The target is a type II toxin-antitoxin system mRNA interferase toxin of the RelE/StbE family, from Lactobacillaceae; the sequence shown may be one domain of it. Such toxins stop protein synthesis by cutting messenger RNA.

Target sequence: MKVFKTKQFDKNFQKYVRSDGDKEKFIQALLILTDGRKLPKNEYHDHQLLHQRNGVRDFHLASDLVVVYYRIIEDRIEFLDVGPHSKVFKKFRKF

The site is a greasy patch with charged edges. Helix residues F9, F13, F26, I27, L30 and L31 form most of the patch, strand residues V3 and F79 add to it, and K5, D20, K23 and E24 supply charge around it.

The binder is a nanobody, a single antibody domain that grips mainly through three loops. Its residues are counted straight along the chain, not by an antibody numbering scheme.

Starting design: QVQLVESGGGLVQPGGRLRLSCAASGFTEEPILYQWYRQSPGTERELVAAILPQFRLTDYGDSVKGRFTISRDNAKTTVYLEMNSLKPEDTATYYCSAHHDGRQYWGRGTQVTVSS

The predicted pose of the binder on its target:
Amino acid sequence: MKVFKTKQFDKNFQKYVRSDGDKEKFIQALLILTDGRKLPKNEYHDHQLLHQRNGVRDFHLASDLVVVYYRIIEDRIEFLDVGPHSKVFKKFRKF
Amino acid sequence: QVQLVESGGGLVQPGGRLRLSCAASGFTEEPILYQWYRQSPGTERELVAAILPQFRLTDYGDSVKGRFTISRDNAKTTVYLEMNSLKPEDTATYYCSAHHDGRQYWGRGTQVTVSS
Repeated sequence: MKVFKTKQFDKNFQKYVRSDGDKEKFIQALLILTDGRKLPKNEYHDHQLLHQRNGVRDFHLASDLVVVYYRIIEDRIEFLDVGPHSKVFKKFRKF
Repeated sequence: QVQLVESGGGLVQPGGRLRLSCAASGFTEEPILYQWYRQSPGTERELVAAILPQFRLTDYGDSVKGRFTISRDNAKTTVYLEMNSLKPEDTATYYCSAHHDGRQYWGRGTQVTVSS
């Protein structure tokens, strides 16, 4: 599995993913995704984003901390953004 | 062939310093995650430190926070564990681990002994 990240994701990752709990939850999510498995829905609330191109999904690291990612094919994942729900979805609601 | 080789272990006095190295070779792409574990006889392996180089993320076990630092060289071939303010409780075999392509790889370990 090849992992890609946007510049926006890299900037916001450093800004928002700071607590030990958030870091550990992201590490776990990354290992699951790169192994080609689906994220546990009860822990991550992983779901497809409506009104976006195919393959755009999000999951939660905390109640108000969301990761938006894109999975094209079984061998590639791209992290698009991370941050508070309102900040992240403001961008992705503008089609 | 994938290989992880630890070095830099040894005998050191309490309050001392050591730097462990983990040379990674044989990977077609850099592993997504490197970790250091340690184990004393009669105990389970304990996570000491983790680094996600592509995400610039480091994390530490509670017992080593503020004393140990994990890092990775710019050539992406070596992971380090800088150990400061060493205590007798840090005495263990230290293992390097890497996650790549859904698999976890282990080195053979290096012994660290903290004693007067």

At the start, the binder's second loop does most of the work. Its F55 sits among V3, K5, F9, F13, F26, L30 and F79 of the target, while L52 and L57 cover neighbouring parts of the patch. From the first loop, I32 and L33 add greasy contacts, and E29 pairs with the target's K2. From the third loop, H99 rests on L31. Both the structures and the verdicts on binding here come from computation, not from the laboratory.

What happens when the binder's central aromatic residue becomes a long, charged one, F55R? The variant is a far poorer predicted binder, so the starting design remains the best design so far. F55 fills the greasy pocket, and its backbone also hydrogen-bonds to the target's Q14. With R55 the model no longer settles on a reliable way of docking. A likely reason is that a positive charge is costly to bury among so many greasy side chains.

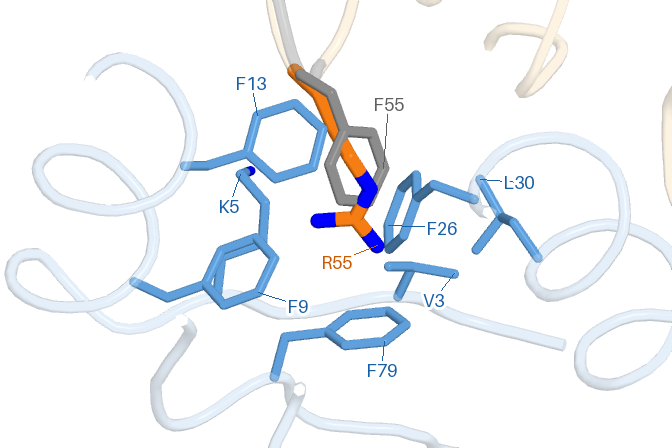
F55R laid onto the earlier design's pose, with the old side chain gray, the new one orange and target residues V3, K5, F9, F13, F26, L30 and F79 in blue. These views use one predicted model apiece and draw its polar contacts as dashes; some don't hold up in repeat predictions, and the text doesn't count them.

Can the first loop take a larger greasy residue, L33F? This replacement brings a large predicted loss and is not kept. L33 nestles against I27 and L31 of the target; with F33, no trustworthy docking arrangement emerges. The new side chain is just as greasy, so its extra bulk is the likelier problem.

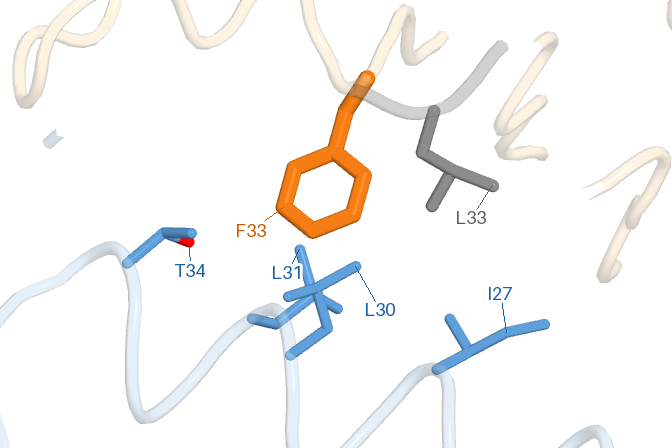
L33F, shown with target residues I27, L30, L31 and T34.

How does the third loop respond to two replacements together, H99R + D101N? Predicted binding is stronger, and this variant becomes the best design so far. R99 keeps the contact with L31 that H99 had and adds a salt bridge to the target's D35. N101 still hydrogen-bonds through its side chain to the backbone of M1, as D101 did. The new pairing of opposite charges probably helps, but the two replacements are not tested apart, so neither can be given the credit.

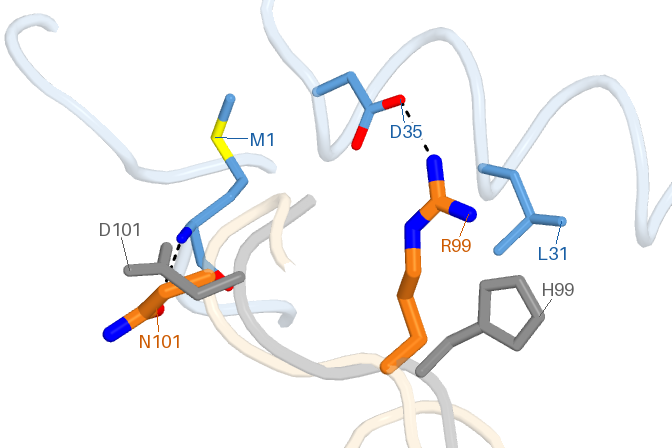
H99R + D101N, shown with target residues M1, L31 and D35.

Does the exact shape of a greasy side chain matter at position 32, as tested by I32L? Predicted binding is essentially unchanged, and the replacement is not carried forward. I32 touches V3 and L30 on the target; L32 touches both and reaches T34 as well. The two side chains are equally greasy and the same size, which may be why the swap is neutral.

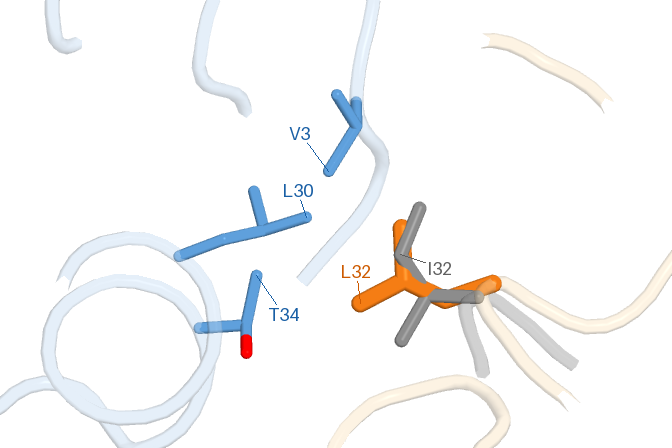
I32L, shown with target residues V3, L30 and T34.

What does an aromatic side chain do in place of a polar one beside the central phenylalanine, Q54F? The variant is predicted to bind more tightly and becomes the best design so far. Q54 offers only a backbone hydrogen bond to K5. F54 keeps that bond and also lies against V3, F4 and K5, while the binder's R56 now forms a salt bridge with D10. The added greasy contact is a reasonable explanation for the gain.

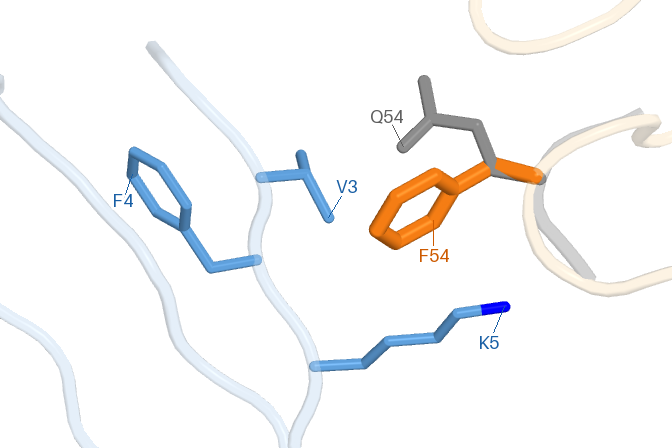
Q54F, shown with target residues V3, F4 and K5.

Would a smaller, more polar ring serve in the central pocket, F55H? It is predicted to diminish binding greatly, and F55 stays. F55 still lies among V3, F9, F13, F26, L30 and F79, but with H55 the model again finds no dependable pose. Histidine is a ring too, so its polarity is the probable fault in such greasy surroundings.

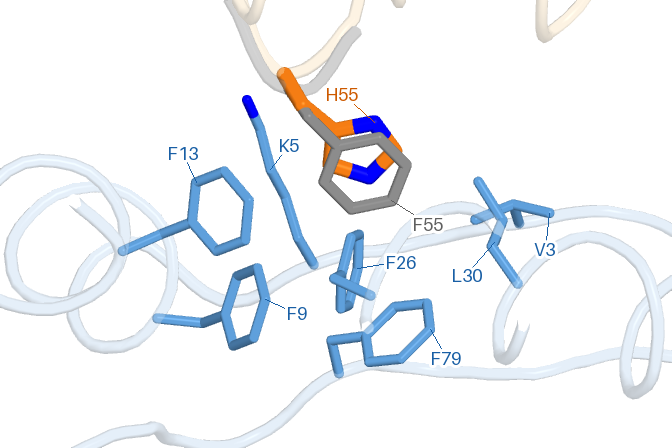
F55H laid onto the earlier design's pose, shown with target residues V3, K5, F9, F13, F26, L30 and F79.

D59, in the second loop, sits near the target's D20 and E24, which carry the same negative charge. What if its side chain is removed altogether, D59G? The result is a predicted loss, and the variant is set aside. The repulsion goes, but G59 makes no lasting contact with the target. The contacts don't fully explain the outcome; glycine may also leave the loop too flexible.

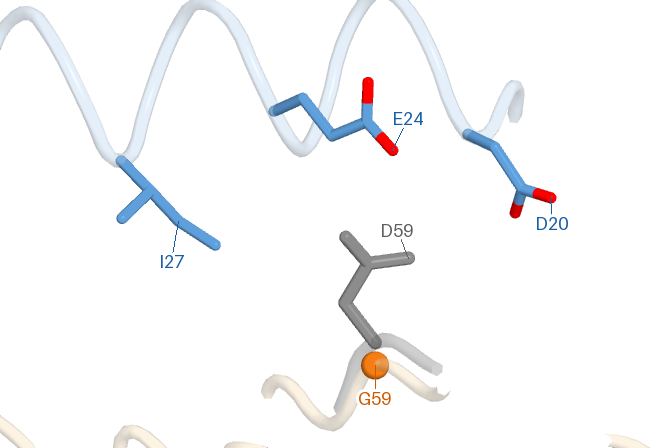
D59G, shown with target residues D20, E24 and I27.

What follows from placing larger aromatics at two positions at once, E29W + L57F? This variant is a much poorer predicted binder and is not kept. By this stage E29 has only a slight contact with K2, and W29 has no stable one. F57 keeps L57's contacts with F13, K23 and I27 and even adds F26. The listed contacts therefore don't account for so large a drop, and the blame can't be divided between the two replacements.

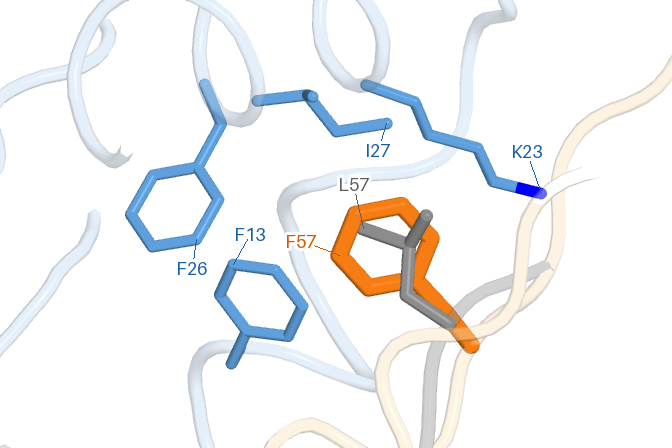
L57F, shown with target residues F13, K23, F26 and I27.

Is any greasy side chain good enough at position 54, as in F54I? Predicted binding is weaker, so F54 remains. Its ring covers V3, F4 and K5. I54 keeps the backbone hydrogen bond to K5 and some contact with that residue, but loses V3 and F4. The flat, wide aromatic ring seems to cover this edge better than a branched aliphatic chain.

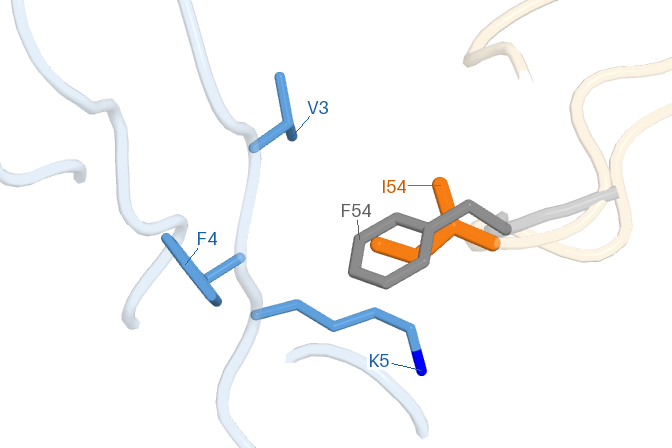
F54I, shown with target residues V3, F4 and K5.

How much does the arginine next to the central pocket contribute, as tested by R56G? Without its side chain, the variant is predicted to bind more weakly, and R56 is retained. R56 pairs with D10 and rests on Q14, though it also lies near the like-charged K5. G56 merely grazes Q14. Losing the salt bridge probably outweighs any relief from repulsion.

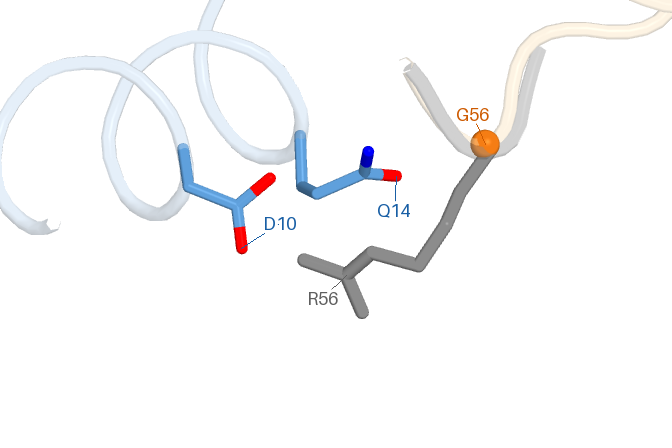
R56G, shown with target residues D10 and Q14.

What if the leucine at position 57 is cut back, L57A? There is a predicted loss, and the best design so far stands. L57 spans F13, K23 and I27, whereas A57 reaches only F13. Other binder residues, I32, L33 and L52, pick up contacts, yet these don't seem to make up for the lost greasy surface.

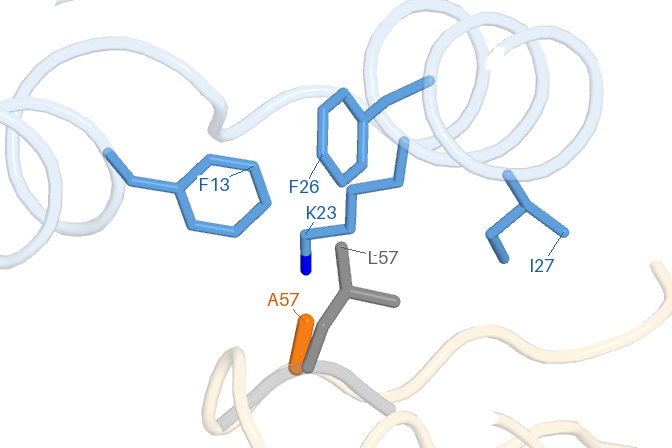
L57A, shown with target residues F13, K23, F26 and I27.

Position 59 comes up again: what does a small, uncharged polar side chain do there, D59S? It is predicted to boost binding, and the variant becomes the best design so far. S59 no longer sets a negative charge beside D20 and E24, and it rests on K23. Since D59G also removes the charge but does worse, relief from repulsion is probably not enough alone; the small side chain seems to matter too.

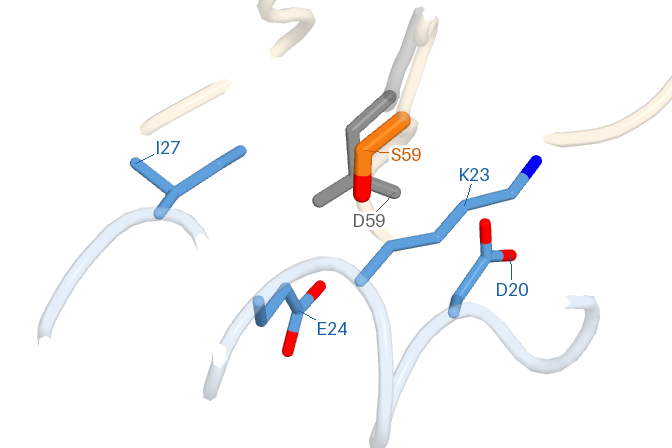
D59S, shown with target residues D20, K23, E24 and I27.

What is the effect of shrinking one contact and swapping one positive charge for another, F54S + R99K? Predicted binding is far weaker, and neither replacement is kept. S54 barely meets K5 and loses the backbone hydrogen bond, along with V3 and F4. K99, by contrast, still touches L31 and pairs with D35. That makes the loss of F54's greasy surface the likelier cause, but the pair is not separated.

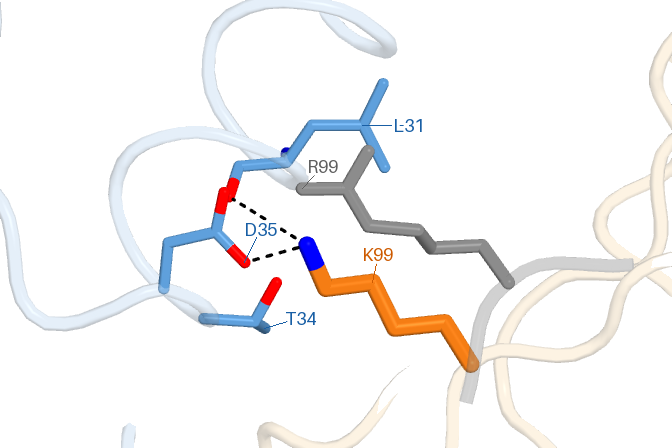
R99K, shown with target residues L31, T34 and D35.

Does the central pocket have room for the largest aromatic side chain, F55W? The variant is a poorer predicted binder, so F55 stays. W55 keeps most of the contacts and the backbone hydrogen bond to Q14, and it gains K5, but it loses F13. Around it, L33 and L52 also give up contacts. The bigger ring system may simply crowd its neighbours.

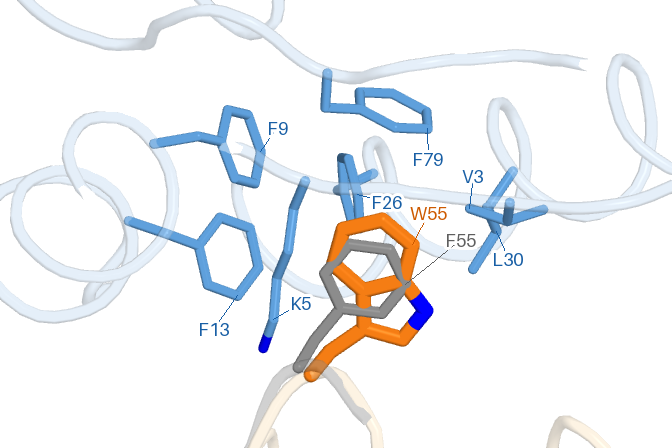
F55W, shown with target residues V3, K5, F9, F13, F26, L30 and F79.

And if the ring stays almost the same but gains one hydroxyl group, F55Y? The predicted loss is large, and the replacement is rejected. Y55 still touches F9, F13, F26, L30 and F79 and keeps the backbone bond to Q14, missing only V3. L52 and F54 lose contacts nearby. A plausible culprit is the polar hydroxyl, which is poorly suited to a greasy pocket.

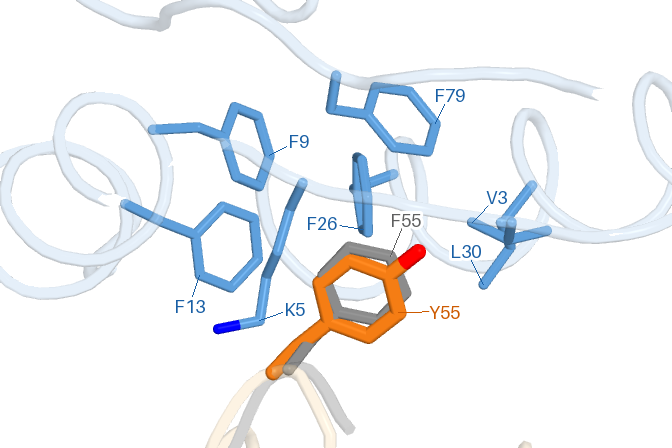
F55Y, shown with target residues V3, K5, F9, F13, F26, L30 and F79.

What remains if that ring is removed entirely, F55A? The variant is predicted to bind more weakly, and F55 is kept. A55 touches only F13, though its backbone still bonds to Q14. The lost greasy surface is the natural explanation. Even so, this predicted loss is milder than tyrosine's, which suggests that misplaced polarity can cost more than missing bulk.

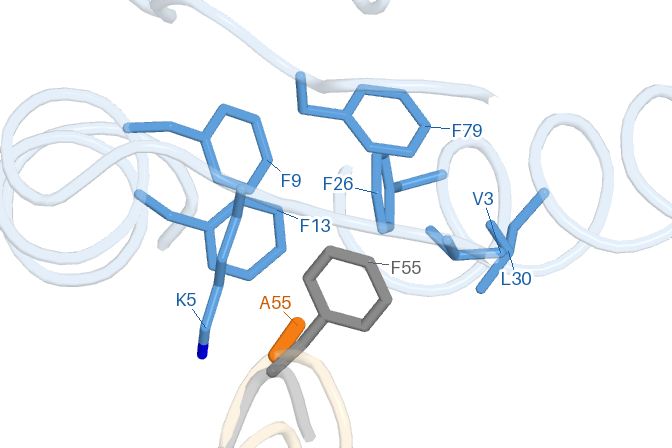
F55A, shown with target residues V3, K5, F9, F13, F26, L30 and F79.

Finally, what comes of enlarging one greasy residue while shortening the third loop's arginine, L52F + R99S? It is a far poorer predicted binder, and the best design so far is unchanged. F52 keeps I27 and L30 and trades F26 for L31. S99 has no stable contact, so both the touch on L31 and the salt bridge to D35 vanish. Losing that charge pair probably hurts, but how much belongs to each replacement is unknown.

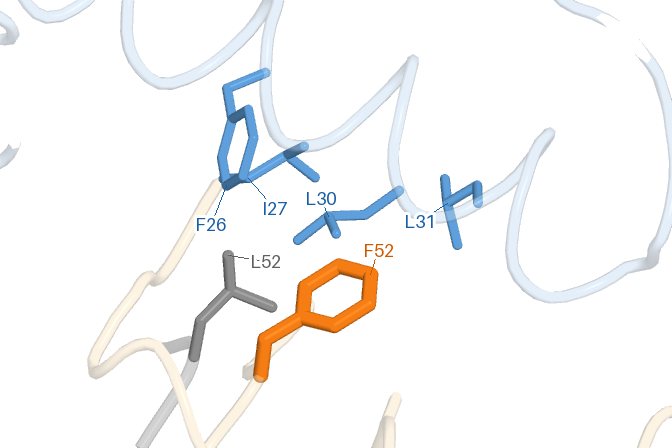
L52F, shown with target residues F26, I27, L30 and L31.

The overall best is therefore the starting design with Q54F + D59S + H99R + D101N, and it is predicted to bind far more tightly than the start.

Final design: QVQLVESGGGLVQPGGRLRLSCAASGFTEEPILYQWYRQSPGTERELVAAILPFFRLTSYGDSVKGRFTISRDNAKTTVYLEMNSLKPEDTATYYCSARHNGRQYWGRGTQVTVSS

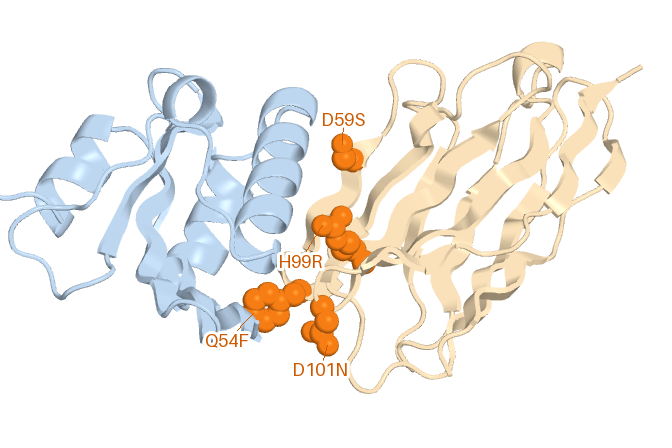
The whole final complex, with the target pale blue, the binder pale orange and the side chains that differ from the start shown as orange spheres.

What does this target want from a binder? The predictions favor a greasy centre with well-placed charges at its rim. Position 55 carries the core and calls for phenylalanine: arginine, histidine and tyrosine bring large predicted losses, while tryptophan and alanine bring plain ones. Position 54 favors a flat aromatic ring against V3, F4 and K5, since isoleucine does worse. Leucine suits position 33, where phenylalanine fails, and position 57, where alanine is too small; phenylalanine at 57 is tried only alongside another replacement. Position 32 accepts either isoleucine or leucine. Leucine at 52 also covers the patch, though its only replacement is tested in a pair.

At the rim, arginine at 56 suits D10, and serine at 59 is preferred to both aspartate and glycine near D20, K23 and E24. A positive side chain at 99, facing D35, looks favorable, but every test of it comes with a second replacement, so that lesson is tentative. What to avoid is clearer: polar or charged groups in the central pocket, negative charge beside D20 and E24, and trimming the greasy side chains that cover the patch.